Editing a minibinder against a gammaproteobacterial EF-hand protein

The target is an EF-hand domain-containing protein from Gammaproteobacteria.

Target sequence: MYRVTLVCKGLNHSVGSKVSNYILEEFKEHRNWHINPQCKWLNNILKFTSETDFDDDGQATLDEFGDCLVACVEDYCDSKITIESVEKVGRGI

Starting binder: QNLLNFDFSKYIFRVTIRKIPGLETNAPYRVRRDDDYLYFINVDTGKELRIPISAIESIKPMNFEWGPRVVIRLREQKPAIVLRPDELLLQ

Modelled complex:
């Protein structure tokens, strides 16, 4: 199982909490192949973490997170998403 | 910018963010329009769904760092519909 951690900087400080709640609910409701999704807005940084059996380079998680982000943020143009880490973790947590 | 004259016929699309009931995530769709509607036709099932052009605020092709997308924003509903072009048809 792979734990992917993403960081997004450059979002408007006024929308970060709503965006984090939306992204968390989207993953919980419609993307159930992601285990333990977490999304936090703190210090103008949006941080997302989830676990999958297949995303060993973080690109699939980045793809899905990015789509959620652009769907709910009208002025997405200067934000940057980075893969902070991809960690191999044990099953059955 | 509203690109309502965007030529959808060049691609098969997969819906990555859906907004309307009956669109299936990761299913392949042909997209077409007429003067009144934007149509989504599921390639596997032939099932057709439509949204009025009057309900669409904008259609914008975008090149994100994770790949090309078409973002369809609706006037009274969030979130947007996000489409990914099928890479097999871009050869």
């Amino acid at each position: 199982m792979y734990r992917v951690t993403l960081v997004c900087k450059g979002l408007n400080h006024s929308v970060g909490s709503k965006v984090s709640n939306y992204i968390l609910e989207e993953f919980k409701e419609h993307r159930n192949w992601h285990i333990n999704p977490q999304c936090k807005w703190l210090n103008n940084i949006l941080k997302f973490t989830s676990e999958t059996d297949f995303d060993d380079d973080g690109q699939a998680t980045l793809d899905e997170f990015g789509d959620c982000l652009v769907a709910c943020v009208e002025d997405y143009c200067d934000s940057k998403i980075t893969i902070e880490s991809v960690e191999k973790v044990g099953r059955g947590i | 910018q509203n690109l309502l004259n965007f030529d959808f016929s060049k691609y098969i699309f997969r819906v990555t963010i859906r907004k309307i009931p009956g669109l299936e995530t990761n299913a392949p769709y042909r997209v077409r329009r007429d003067d009144d509607y934007l149509y989504f036709i599921n390639v596997d099932t032939g099932k057709e769904l439509r949204i009025p052009i009057s309900a669409i605020e904008s259609i914008k092709p975008m090149n994100f760092e994770w790949g090309p997308r078409v973002v369809i924003r609706l006037r009274e509903q969030k979130p947007a519909i996000v489409l990914r072009p099928d890479e097999l048809l871009l050869q």

All structures here are predictions, and every effect on binding is computed from them rather than measured.

1. The first round makes p.Arg73His in a binder strand, where arginine hydrogen-bonds to the backbone of target Val70 and Val73 and rests against Glu74. The calculation is indifferent, and the starting binder remains the parent sequence. Histidine makes no steady contact, but binder Glu65 gains a hydrogen bond to target Ile81's backbone, which may compensate.

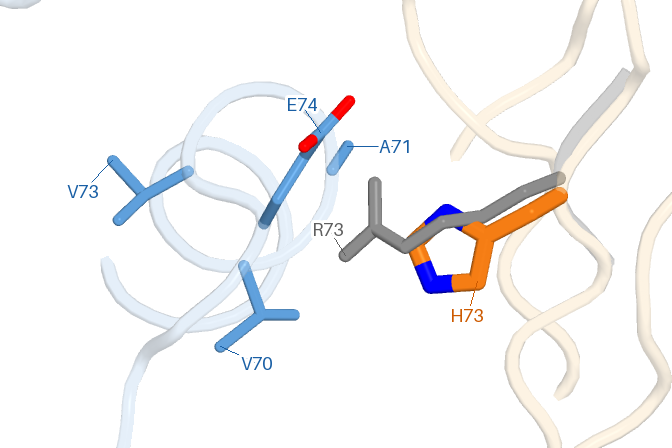
Position 73 in p.Arg73His with target Val70, Ala71, Val73 and Glu74, the old side chain gray, the new one orange and the target blue. Here and below, any dashes link polar atoms that lie close in one sampled model; a bond that most other predictions lack is treated as absent in the text.

2. In p.Arg18His/p.Pro21Lys, both in binder loops, Arg18 only grazes target His30 and Pro21 has no steady partner. The calculation favors the pair, which becomes the parent sequence. Neither new residue holds a contact, but binder Ile17 now reaches target Glu26, and binder Glu65 hydrogen-bonds to target Tyr76 and Ile81's backbone. The benefit is probably indirect and cannot be assigned to either edit.

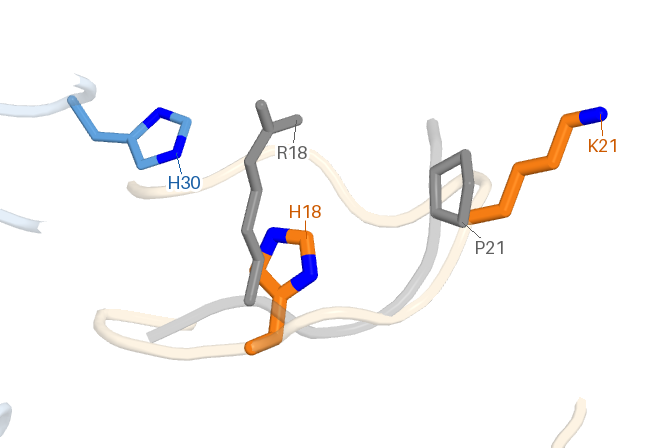
The p.Arg18His/p.Pro21Lys sites with target His30.

3. The loop edits p.Glu65Asp/p.Pro79Asp replace that hydrogen-bonding glutamate and a proline lying against target Tyr22 and Ala71. They are disfavored and dropped. Asp65 trades its hydrogen bonds for a salt bridge to target Lys80, while Asp79 keeps only Tyr22. Either shorter reach or lost nonpolar packing could be responsible.

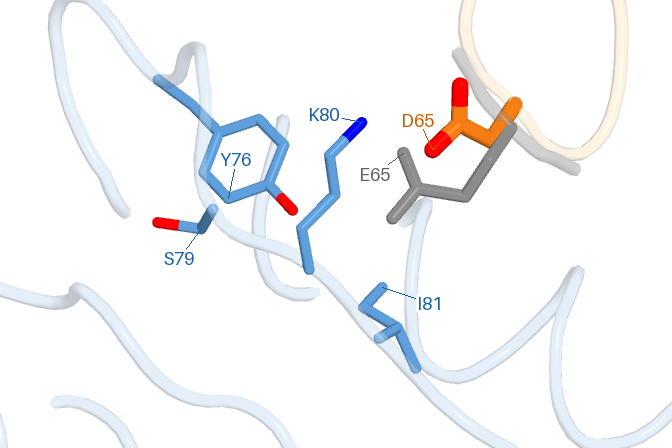
The p.Glu65Asp edit with target Tyr76, Ser79, Lys80 and Ile81.

4. Binder Phe64, a loop residue resting on target Val70 and Tyr76, undergoes p.Phe64Met. The calculation prefers the parent sequence. Methionine touches the same residues, but neighboring Glu65 loses its hydrogen bonds, suggesting that the rigid ring holds this loop better than a flexible chain.

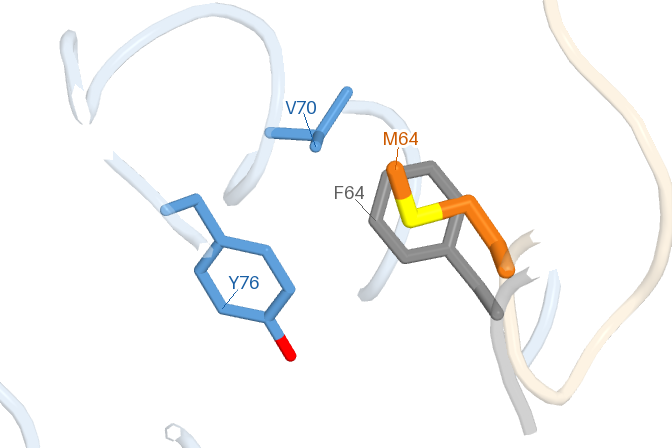
The p.Phe64Met edit with target Val70 and Tyr76.

5. With p.Glu65Arg/p.Ala80Gly, Glu65 changes alongside a loop alanine that packs against target Ala71 and shares a backbone hydrogen bond with it. This round is strongly disfavored. Arg65 keeps the Ile81 bond but exchanges target Tyr76 for Asp78, and binder Trp66 leaves target Leu62. Gly80 retains the backbone bond without the packing. A shifted loop and a missing methyl group may both contribute.

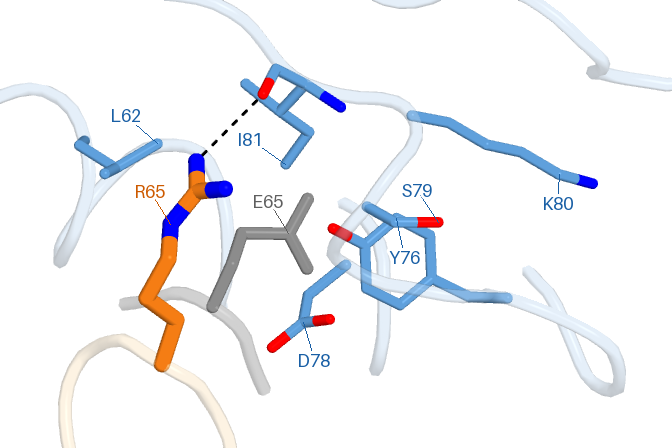
The p.Glu65Arg edit with target Leu62, Tyr76, Asp78, Ser79, Lys80 and Ile81.

6. Next, p.Leu3Phe/p.Thr16Ser alters a loop leucine with no steady contact and a first-strand threonine, which bonds through its backbone to target Arg31 and both hydrogen-bonds to and packs against Asp67. The calculation disfavors the pair. Ser16 keeps these contacts and Phe3 adds none, but binder Glu65 loses target Tyr76 and binder Arg69 loses its salt bridge to target Asp63. The edited residues' own contacts do not explain the result.

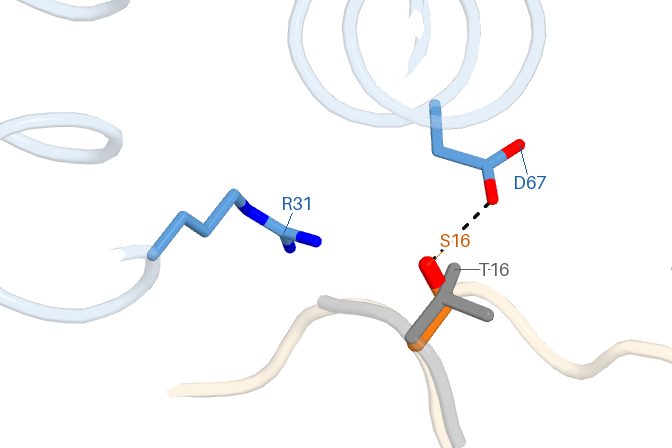
The p.Thr16Ser edit with target Arg31 and Asp67.

7. The edit p.Trp66Arg replaces a binder loop tryptophan that spans target Leu62, Asp63, Gly66, Val70, Tyr76 and Ile81 and hydrogen-bonds to Asp67. It is disfavored. Arginine forms salt bridges with Asp63 and Asp67 but gives up Val70, Tyr76 and Ile81, and Glu65's bonds vanish. Charge pairing apparently cannot replace a broad ring covering nonpolar surface.

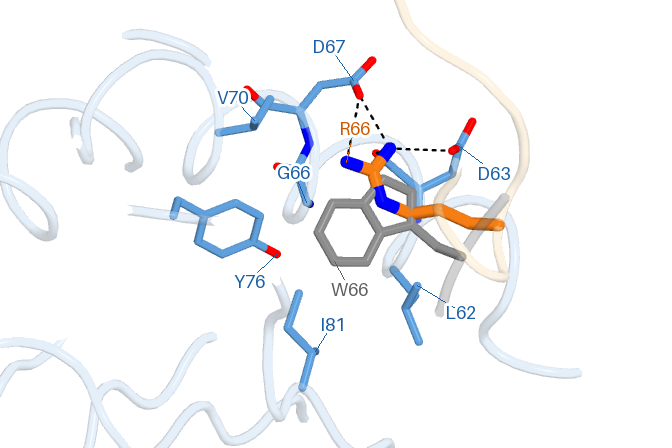
The p.Trp66Arg edit with target Leu62, Asp63, Gly66, Asp67, Val70, Tyr76 and Ile81.

8. In p.Thr16Asp/p.Glu65Asp, aspartates replace the binder's hydrogen-bonding partners for target Asp67, Tyr76 and Ile81. The calculation disfavors this heavily. Asp16 keeps its backbone bond to Arg31 but puts negative charge beside Asp67, Asp65 has no steady contact, and Arg69 loses target Asp63. Repulsion probably adds to the lost bonds, though neither edit is tested alone.

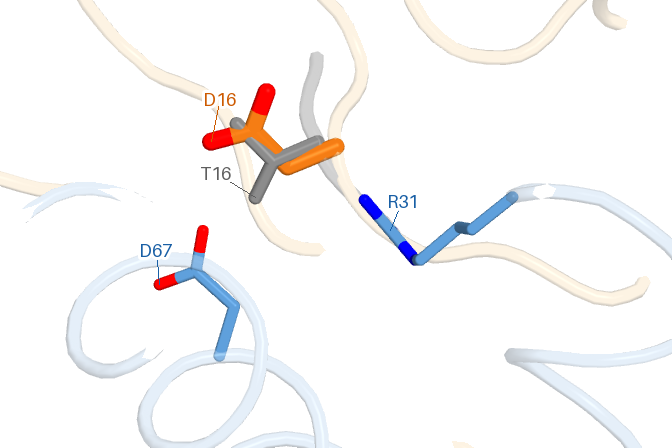
The p.Thr16Asp edit with target Arg31 and Asp67.

9. On its own, p.Pro79Gly removes the loop proline's ring from target Tyr22 and Ala71. The parent sequence is favored over it. Glycine only brushes those residues, and binder Ala80 and Glu65 lose their hydrogen bonds. Proline likely supplies both packing and the stiffness that aligns the adjoining backbone.

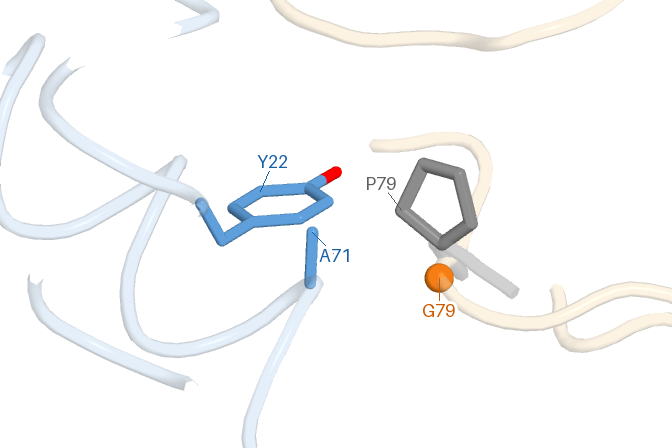
The p.Pro79Gly edit with target Tyr22 and Ala71.

10. The edit p.Glu65Leu puts a nonpolar side chain in place of the loop glutamate bonded to target Tyr76 and Ile81. It is disfavored by the calculation. Leucine makes only marginal contact with Ile81. Taken with the aspartate and arginine variants, this suggests that both glutamate's length and its carboxylate matter.

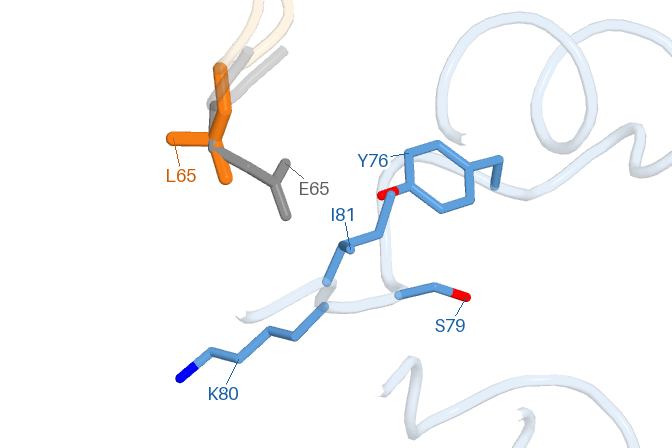
The p.Glu65Leu edit with target Tyr76, Ser79, Lys80 and Ile81.

11. The pair p.Lys78Glu/p.Ala80Val changes a binder loop where lysine forms a salt bridge with target Glu74 and alanine sits against Ala71. The calculation goes against it. Glu78 has no steady partner, and Val80 scarcely meets Ala71, losing the backbone bond. Charge reversal may hurt, as may a branched side chain too bulky for this close approach.

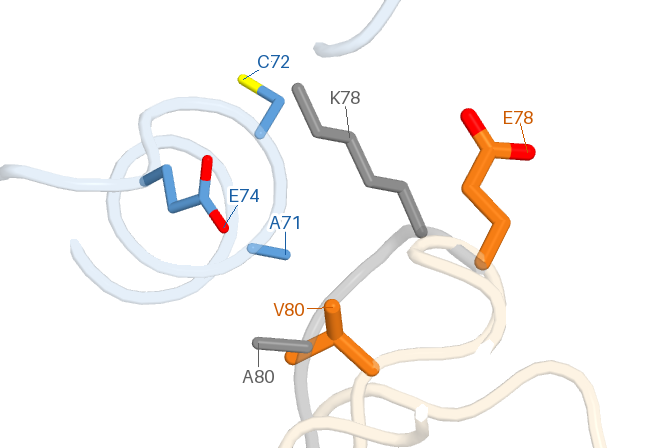
The p.Lys78Glu/p.Ala80Val sites with target Ala71, Cys72 and Glu74.

12. In p.Lys19Leu/p.Trp66Arg, a loop lysine without steady contacts changes along with the tryptophan covering the target patch around Gly66 and Val70. The combination is disfavored. Leu19 stays uninvolved, while Arg66 bridges to target Asp63, Asp67 and Asp78 but leaves Leu62, Val70, Tyr76 and Ile81. As in round 7, lost nonpolar coverage is the likely cost.

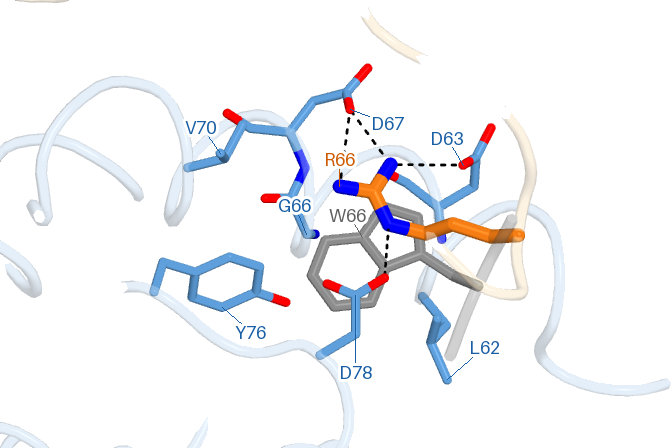
The p.Trp66Arg edit with target Leu62, Asp63, Gly66, Asp67, Val70, Tyr76 and Asp78.

13. The edits p.Lys78Glu/p.Val82Glu replace the binder's partner for target Glu74 and a strand valine packed against target Asp67 and Ala71. The calculation strongly disfavors them. No reliable bound arrangement emerges, so new contacts cannot be described. Placing carboxylates near both Glu74 and Asp67 plausibly repels the target.

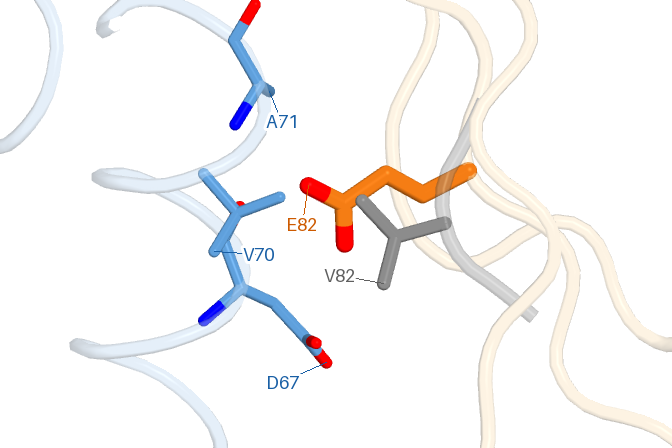
The p.Val82Glu edit with target Asp67, Val70 and Ala71.

14. With p.Val82Gln, the same valine against Asp67 and Ala71 becomes polar but stays uncharged. This edit is disfavored. Glutamine hydrogen-bonds to target Asp67's backbone but loses valine's packing, and Glu65's bonds disappear. The site seems to suit a compact nonpolar residue.

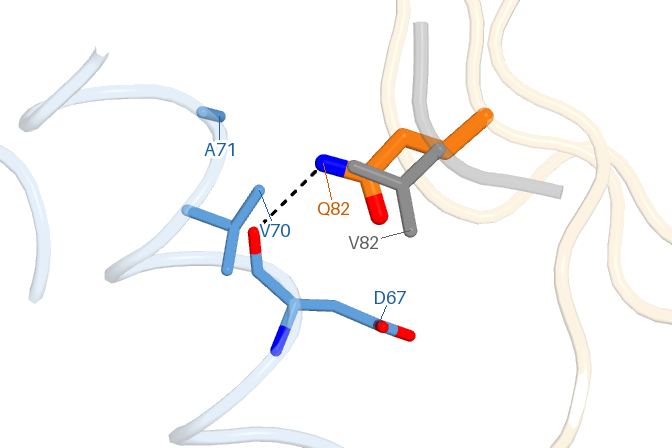
The p.Val82Gln edit with target Asp67, Val70 and Ala71.

15. The edit p.Ile17Val shortens a first-strand binder residue touching target Glu26, Asp67, Cys68 and Ala71. The calculation favors it, and it joins the parent sequence. Valine gives up Glu26 and keeps the rest. It may fit more easily against the target helix, although the contacts alone do not explain the gain.

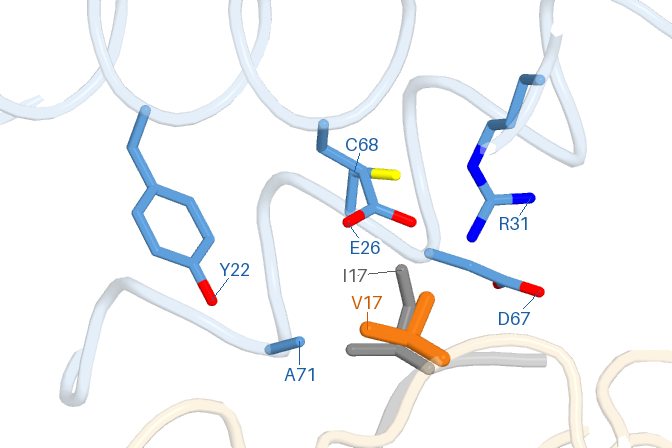
The p.Ile17Val edit with target Tyr22, Glu26, Arg31, Asp67, Cys68 and Ala71.

16. The edit p.Met62Leu changes a binder strand residue with no steady target contact. It is neither favored nor disfavored, and the parent sequence stands. Leucine also makes no lasting contact, consistent with a position outside the interface.

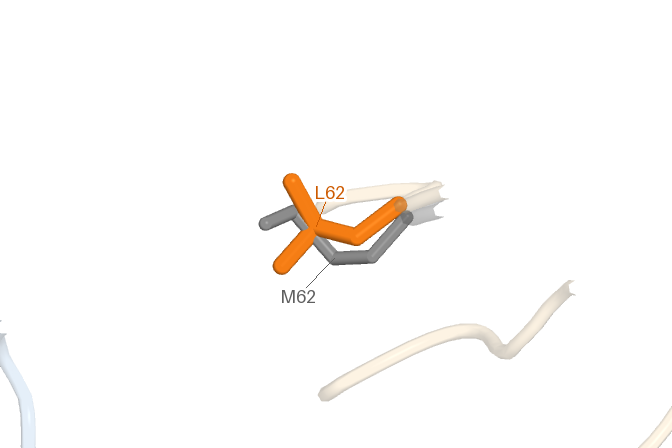
The p.Met62Leu edit, with no target residue near enough to draw.

17. Now alongside Val17, p.Trp66Arg again replaces the ring lying across target Leu62, Gly66, Val70, Tyr76 and Ile81. The calculation disfavors it. Arginine pairs with target Asp63, Asp67 and Asp78, but most of the nonpolar packing goes, along with Glu65's bonds. The recurring losses suggest that tryptophan both covers the patch and positions its neighbor.

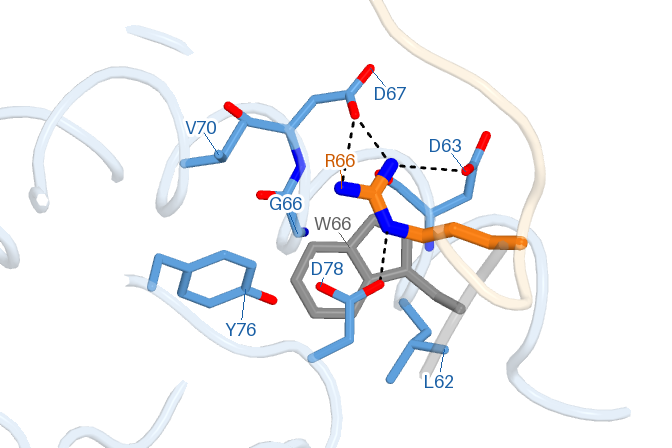
The p.Trp66Arg edit with target Leu62, Asp63, Gly66, Asp67, Val70, Tyr76 and Asp78.

The best design carries p.Ile17Val/p.Arg18His/p.Pro21Lys. The calculation strongly favors it over the starting binder and predicts its interface with confidence.

Final binder: QNLLNFDFSKYIFRVTVHKIKGLETNAPYRVRRDDDYLYFINVDTGKELRIPISAIESIKPMNFEWGPRVVIRLREQKPAIVLRPDELLLQ

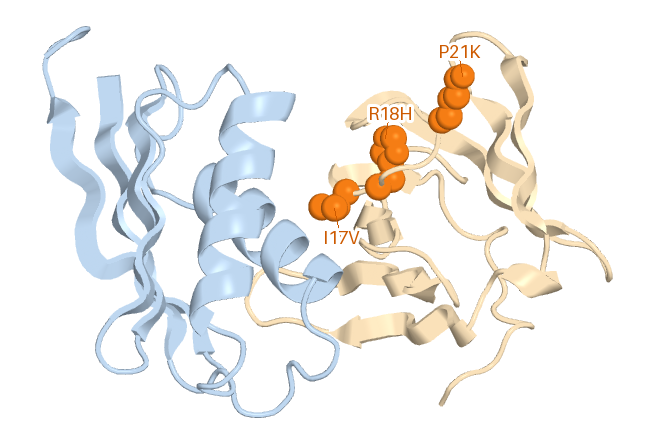
The final complex, with the target pale blue, the binder pale orange and the side chains that differ from the start as orange spheres.

The predictions favor a binder that covers the target helix from Leu62 to Cys72 and the residues flanking it. Binder Trp66 and Phe64 lay aromatic rings on the patch around target Val70 and Tyr76, with Glu65 hydrogen-bonding to Tyr76 and the Ile81 backbone. Around target Ala71, compact nonpolar side chains do best: binder Val17, Pro79, Ala80 and Val82, with Ala80 also pairing backbone to backbone. Target Asp67 is met by the neutral hydroxyl of binder Thr16 and the positive charge of Arg69, which also bridges to Asp63. Binder Arg73 contacts the target near Glu74, though histidine does about as well.

The predictions argue against adding negative charge near target Asp67 or Glu74, trading packing for salt bridges or hydrogen bonds, putting glycine at binder positions 79 or 80, and enlarging Ala80. The evidence on acidic residues and position 80 comes from paired edits, so it is less certain.